# Mutating a minibinder against 6-phosphofructokinase

The target is 6-phosphofructokinase, possibly one domain of it: MPNKIKKIGVFTSGGDSPGMNAAIRSVVRSCAYYNIECIGIYRGYEGLMEGDFESMDARSVKGIINKGGTILKSARSTEFRTKEGRQKAYDQLNKAGIDALVAIGGDGTFTGALVFNEEFGFPVMVFQELSIMILLERLIH

The starting binder is: SREERNRNFVYSIAGLYARGDPEQQQTILSELPDKEKIIQILRVALKAARKKGSASAKNLEMLLEALDAQ

Predicted complex (target, then binder):
Amino acid sequence: MPNKIKKIGVFTSGGDSPGMNAAIRSVVRSCAYYNIECIGIYRGYEGLMEGDFESMDARSVKGIINKGGTILKSARSTEFRTKEGRQKAYDQLNKAGIDALVAIGGDGTFTGALVFNEEFGFPVMVFQELSIMILLERLIH
Amino acid sequence: SREERNRNFVYSIAGLYARGDPEQQQTILSELPDKEKIIQILRVALKAARKKGSASAKNLEMLLEALDAQ
Repeated sequence: MPNKIKKIGVFTSGGDSPGMNAAIRSVVRSCAYYNIECIGIYRGYEGLMEGDFESMDARSVKGIINKGGTILKSARSTEFRTKEGRQKAYDQLNKAGIDALVAIGGDGTFTGALVFNEEFGFPVMVFQELSIMILLERLIH
Repeated sequence: SREERNRNFVYSIAGLYARGDPEQQQTILSELPDKEKIIQILRVALKAARKKGSASAKNLEMLLEALDAQ
């Protein structure tokens, strides 16, 4: 199978904050600019395990900056803390052909991403890591 | 912690490298900061990943080999 990064998933996890919609918009618009398909994942790790996905483009994120909360929603997941839950997530990502994830959130989101990343070798970039986001933007360029 | 962030960074970059086409791979290599530090972090992460039998070990090997060849 040819290897190329073509499809990126994005989700928000943790508490709602004013900056989450701006972060979502930034990821979606960057993907659109560089002709990378962007998949919104609803309700954080819960939606990831369930395959609660929506293809997103610039129209999907028009006018969201002033909205409260996160348009992708957020949920805590105790199931994702188990290997079975993480396997479900991995299977969903492979089924959808998603090549990498962008996780928007705080320390709890980071901890889940680290475990998943190490366990499956699947890249999960946490938005707090500015250098990773810069590299991602250049990668899809 | 900083060590955890460093590990996540190298796991993520290695995963992207392993999934990228040659142009994407070259972009990753050319844009990495502080390559000597990254190589050190990669060696530590690879040893741990091999001990655990983690799927990430192969990705880390690929990235480390590419950086060593520069």

All structures and binding effects described here are computed predictions, not measurements.

## Helices 1 and 2

What happens when the binder is mutated from asparagine 8 to glutamine and threonine 27 to asparagine?

The variant is favored by the calculation and becomes the parent sequence, the base for further mutations until another replaces it. In helix 1, Asn8 rests against target Phe110 and Leu114 and hydrogen-bonds to target Asn117. The longer Gln8 keeps that packing and reaches the backbone of target Val124. Position 27, in helix 2, only grazes the target either way. The new backbone bond may help, but neither mutation is tested alone.

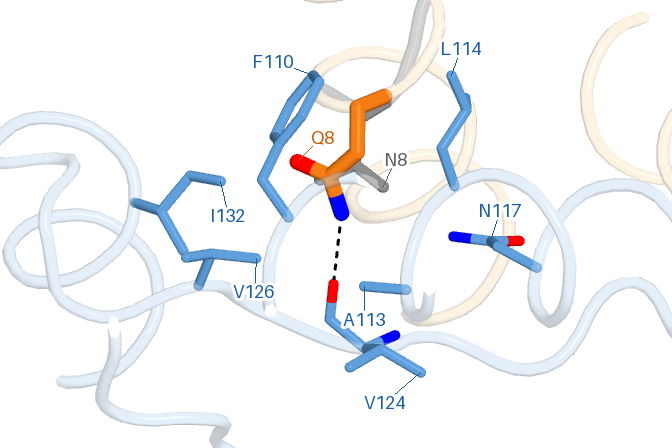
Asparagine 8 to glutamine, with the old side chain gray, the new one orange, and target residues including Phe110, Leu114 and Val124 blue. Throughout, dashed lines are the polar contacts of just the one model drawn; the text follows the consensus of the predictions, so the two can differ.

What does glutamate 31 to asparagine do in helix 2?

It is expected to help and is carried forward. Glu31 forms a salt bridge with target Arg138, whereas Asn31 stays against that arginine and bonds to its backbone. Exposed salt bridges often contribute little, so a short amide holding the main chain may serve better.

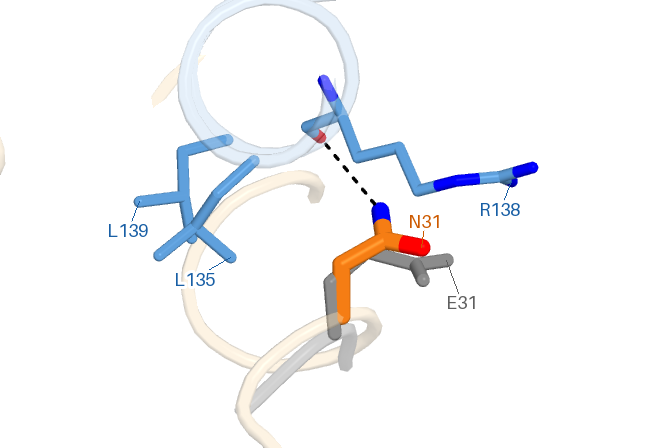
Glutamate 31 to asparagine, beside target Leu135, Arg138 and Leu139.

How does leucine 16 to glutamate fare in helix 1?

It is strongly disfavored. Leu16 sits among target Ile5, Pro123 and Met125, and with Glu16 the model cannot place the binder reliably. Burying a charge in this hydrophobic patch is the likely cost.

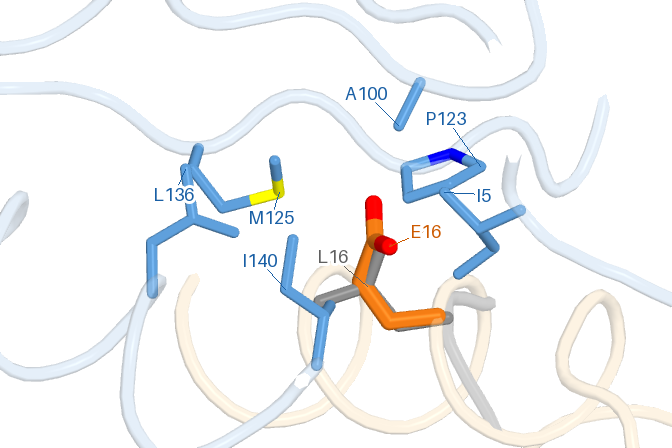
Leucine 16 to glutamate, laid onto the parent's pose near target Ile5, Pro123 and Met125.

## Contacts across the helices

What about combining glutamate 4 to lysine, leucine 16 to alanine, isoleucine 28 to methionine and asparagine 59 to histidine?

This variant comes out far behind in the prediction. Ala16 hardly reaches the patch that leucine fills, and Lys4 keeps target Leu114 but loses Phe110. Met28 still meets target Leu139, and His59, in helix 4, preserves a bond to the backbone of target Gly121. Lost hydrophobic packing is a plausible cause, though no single mutation can be blamed.

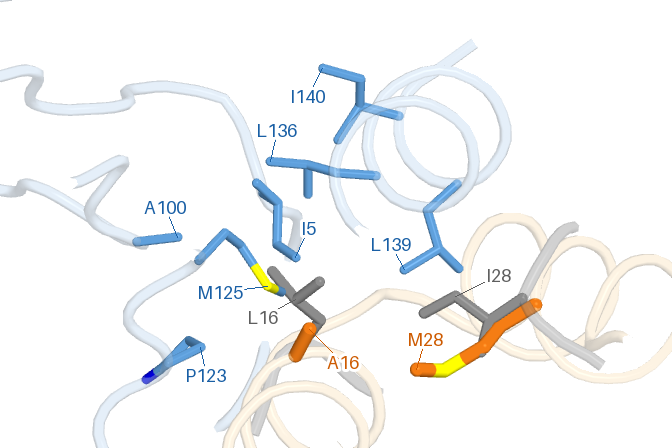
Leucine 16 to alanine and isoleucine 28 to methionine, with target Ile5, Pro123 and Leu139.

What follows from glutamine 8 to serine, phenylalanine 9 to valine, arginine 19 to aspartate and glutamine 24 to aspartate?

By the model, binding becomes much less likely, and no dependable complex emerges. In the parent sequence, Gln8, Arg19 and Gln24 bond to the target backbone at Val124, Gly121 and Ile5, respectively, while Phe9 leans on target Leu135. Every replacement is shorter and may fail to span its gap.

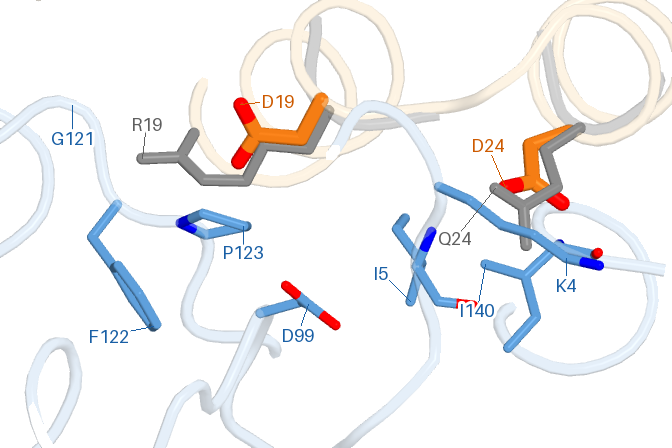
Arginine 19 to aspartate and glutamine 24 to aspartate, overlaid on the parent's pose by target Lys4, Ile5 and Gly121.

How do arginine 19 to lysine and serine 56 to alanine compare with the parent?

Together they are expected to hurt. Lys19 keeps the charge and the main-chain bond to target Lys4, but loses arginine's bond to target Gly121. In helix 4, Ala56 lacks the hydroxyl that bonds to the backbone of target Asn117. Either loss could matter, despite lysine's added contact with target Ile5 and Asp99.

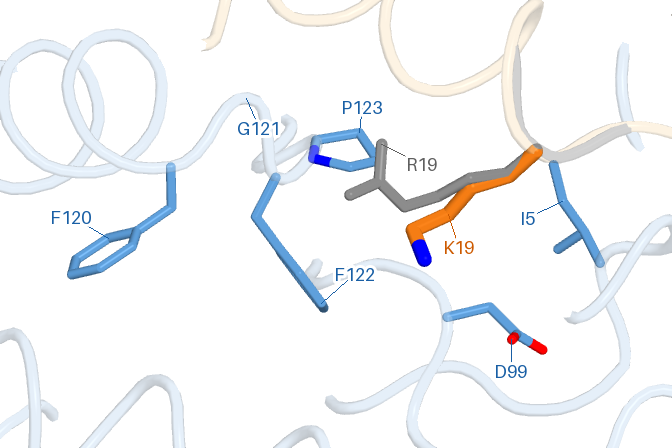
Arginine 19 to lysine, near target Asp99, Gly121, Phe122 and Pro123.

## Around target Glu118

What is the effect of lysine 52 to tyrosine in helix 3?

The calculation disfavors it heavily. Lys52 makes a salt bridge with target Glu118, while the neutral Tyr52 finds no lasting partner. Since this is the only mutation, the charge pair appears important, although contacts also shift in helices 1 and 2.

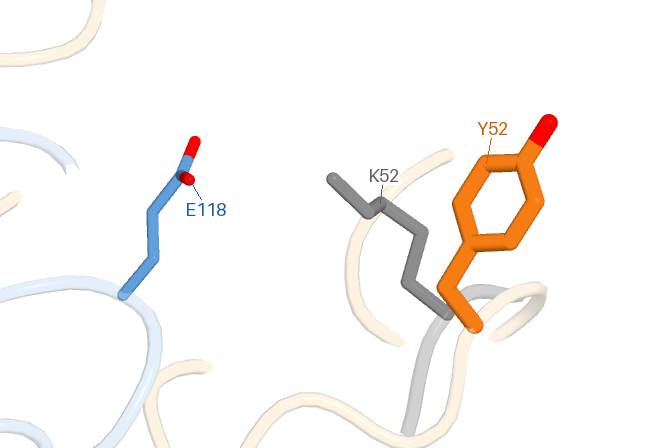
Lysine 52 to tyrosine, with target Glu118.

And tyrosine 11 to histidine, in helix 1?

It comes out behind in the prediction. Both rings lie against target Leu114, Asn117 and Glu118, but only tyrosine hydrogen-bonds to that glutamate. Histidine is probably too short to stand in for the hydroxyl.

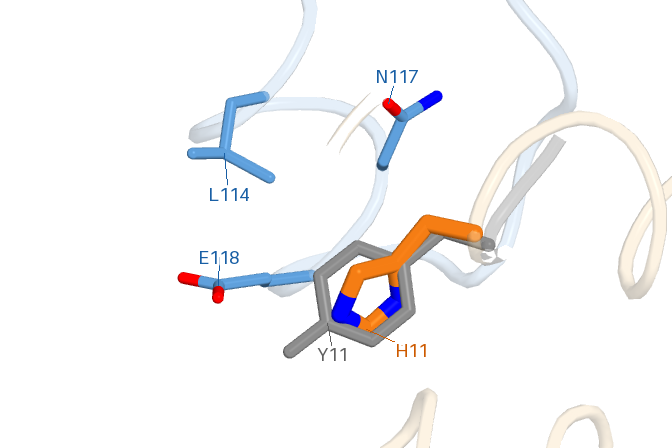
Tyrosine 11 to histidine, against target Leu114, Asn117 and Glu118.

## Helix 1 and its surroundings

What comes of leucine 16 to arginine, aspartate 21 to glutamate, serine 54 to glutamine and asparagine 59 to valine?

The set is expected to hurt greatly, leaving the binder's placement uncertain. Arg16 brings a charge to the hydrophobic patch. The other mutations may disturb bonds to the target backbone: from loop residues Asp21 and Ser54 to target Asn3 and Glu118, and from Asn59 to target Gly121.

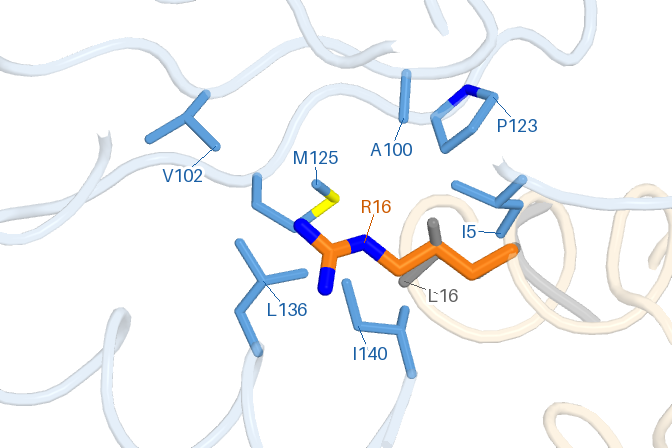
Leucine 16 to arginine, superimposed on the parent's pose among target Ile5, Pro123 and Met125.

Where do glutamate 4 to glutamine, arginine 7 to glutamine, phenylalanine 9 to methionine and arginine 19 to isoleucine lead?

The variant falls far behind in the prediction and docks differently. Gln7 lacks the salt bridge of Arg7 to target Glu118, and Ile19 meets target Ile5 and Met125 without arginine's backbone bonds. Positions 4 and 9 leave target Phe110 and Leu135. With the whole binder displaced, individual effects cannot be separated.

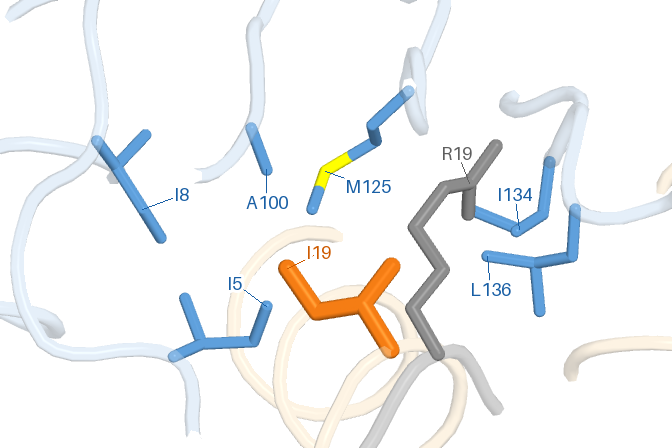
Arginine 19 to isoleucine, with the old binder laid onto the new pose near target Ile5 and Met125.

What if tyrosine 11 to glutamate is paired with glutamine 24 to leucine?

The pair is far less likely to bind, by the model, which finds no convincing arrangement. Glu11 may repel target Glu118, tyrosine's former partner, and the Leu24 side chain cannot reproduce glutamine's bond from helix 2 to the backbone of target Ile5.

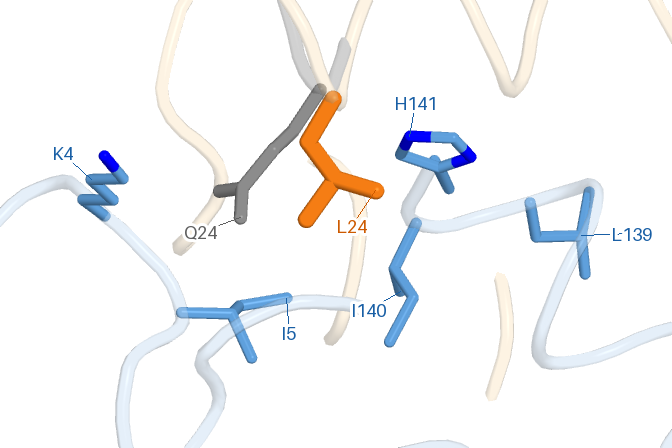
Glutamine 24 to leucine, placed on the parent's pose beside target Lys4, Ile5 and Leu139.

How does the calculation treat leucine 16 to tyrosine?

The mutation is disfavored. Tyr16 retains leucine's partners, adds target Ala100 and Ile140, and bonds to the backbone of target Leu101, so its own contacts do not explain the result. The larger ring may nudge helix 1, since Glu4 loses target Leu114 and Gln8 loses a bond it makes to target Asn117 in the parent.

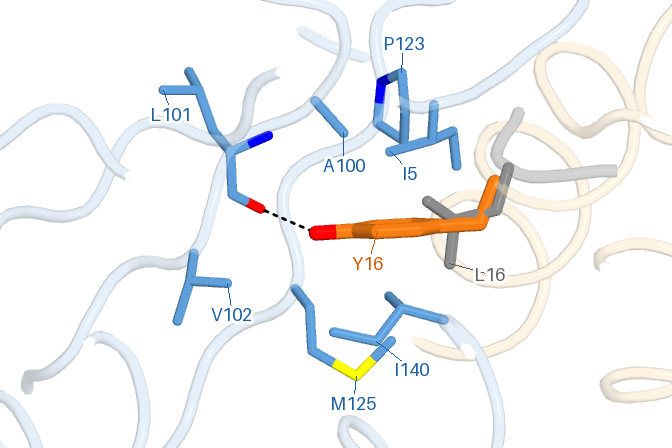
Leucine 16 to tyrosine, among target Ile5, Ala100, Leu101 and Pro123.

What results from arginine 7 to glutamine, glycine 15 to glutamine, leucine 16 to valine and leucine 32 to asparagine?

The prediction puts this variant far behind, without a trustworthy binding mode. Gln7 gives up the charge facing target Glu118, Gln15 may crowd target Gly121 and Pro123, and Val16 may underfill the hydrophobic patch. Loop residue Leu32 only brushes target Leu139 beforehand.

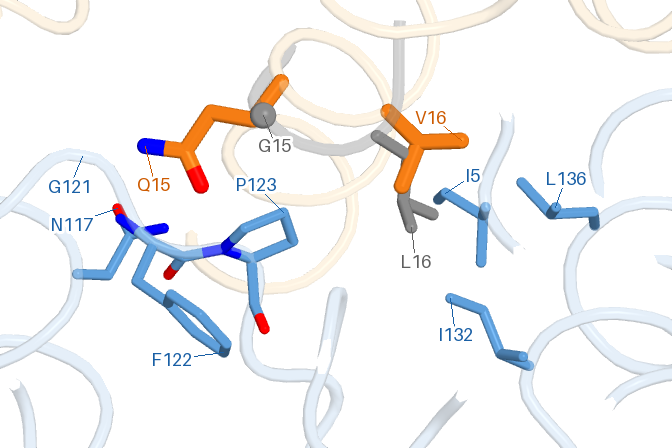
Leucine 16 to valine and glycine 15 to glutamine, laid onto the parent's pose near target Ile5, Gly121 and Pro123.

What about serine 12 to glycine, glycine 20 to alanine, serine 30 to arginine and isoleucine 41 to methionine?

This combination comes out ahead in the prediction and becomes the parent sequence. The contacts offer no clear reason. Gly12 gives up serine's bonds to target Asn117 and Val124, loop position 20 remains marginal, and positions 30 and 41 have no stable target partner. Gln8 gains contact with target Val126, so glycine might let helix 1 settle closer, but no variant isolates it.

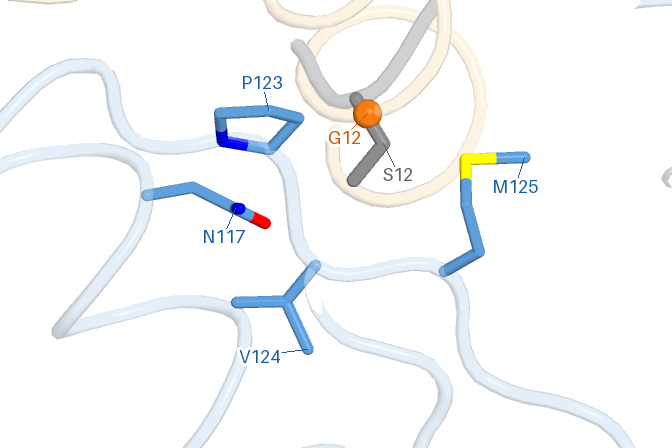
Serine 12 to glycine, facing target Asn117, Pro123, Val124 and Met125.

## The loops and their flanking helices

How do glutamate 4 to leucine, isoleucine 28 to phenylalanine, alanine 55 to histidine and serine 56 to glutamine fare?

They are strongly disfavored by the calculation. Ala55 fits against target Phe120 and shares a main-chain bond with target Glu118; His55 loses both, perhaps through bulk. Leu4 loses target Leu114, while Phe28 and Gln56 keep their predecessors' contacts. The binder's Arg7 salt bridge also disappears and its Arg19 changes partners, so the damage may be distributed.

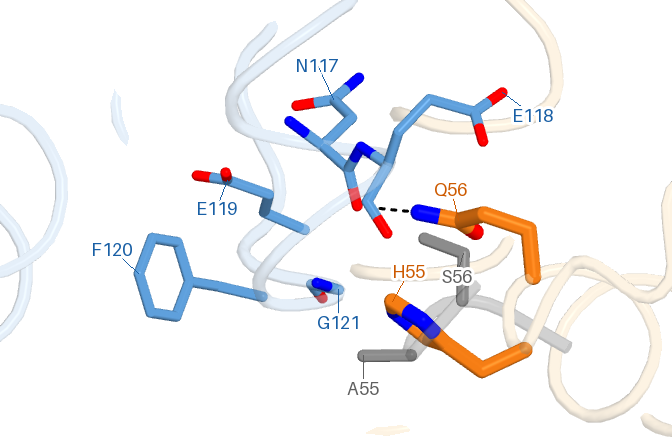
Alanine 55 to histidine and serine 56 to glutamine, along target Asn117 through Gly121.

What happens with aspartate 21 to leucine, glutamine 24 to isoleucine, lysine 52 to asparagine and asparagine 59 to glutamine?

Binding is expected to suffer greatly, and the model settles on no reliable complex. Asn52 cannot form the salt bridge to target Glu118, nor Ile24 the side-chain bond to target Ile5. The other mutations may disturb bonds to target Asn3 and Gly121.

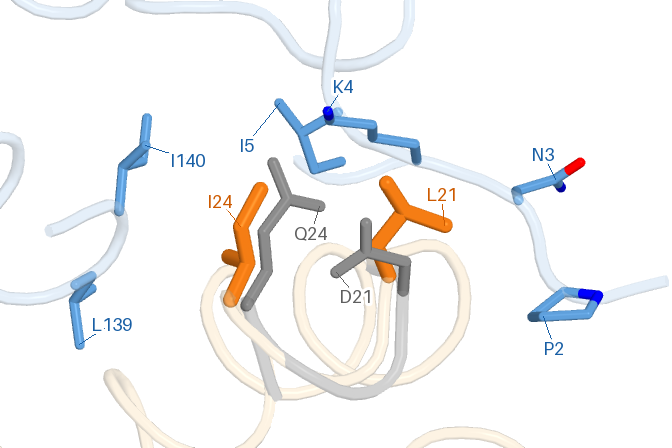
Glutamine 24 to isoleucine and aspartate 21 to leucine, overlaid on the parent's pose by target Asn3, Lys4 and Ile5.

## The whole interface

The best design, far ahead of the start in the prediction, carries asparagine 8 to glutamine, serine 12 to glycine, glycine 20 to alanine, threonine 27 to asparagine, serine 30 to arginine, glutamate 31 to asparagine and isoleucine 41 to methionine.

Its sequence is: SREERNRQFVYGIAGLYARADPEQQQNILRNLPDKEKIIQMLRVALKAARKKGSASAKNLEMLLEALDAQ

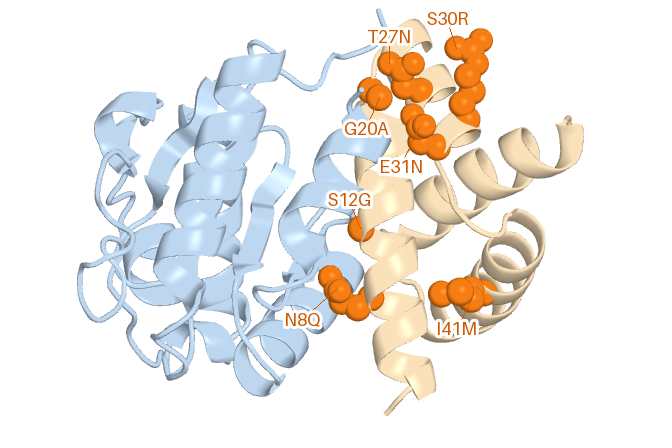
The final complex, with the target pale blue, the binder pale orange and side chains that differ from the start as orange spheres.

The predictions favor a binder anchored by helix 1, with Leu16 against target Ile5 and Pro123, and Gln8 by target Phe110 and Leu114. Around target Glu118, they favor a positive charge at binder position 52 and tyrosine's hydroxyl at 11, accompanied by Arg7 and a compact loop at Ala55. They also favor polar side chains that reach the target backbone: Asn31 on direct evidence, and Gln8, Arg19, Gln24 and Ser56 on evidence from combined mutations.

By the model, the changes to avoid are charge or extra bulk at binder position 16, and probably shrinkage too, along with removing the partners of target Glu118. Extra contacts alone do not earn a better prediction, as Tyr16 shows.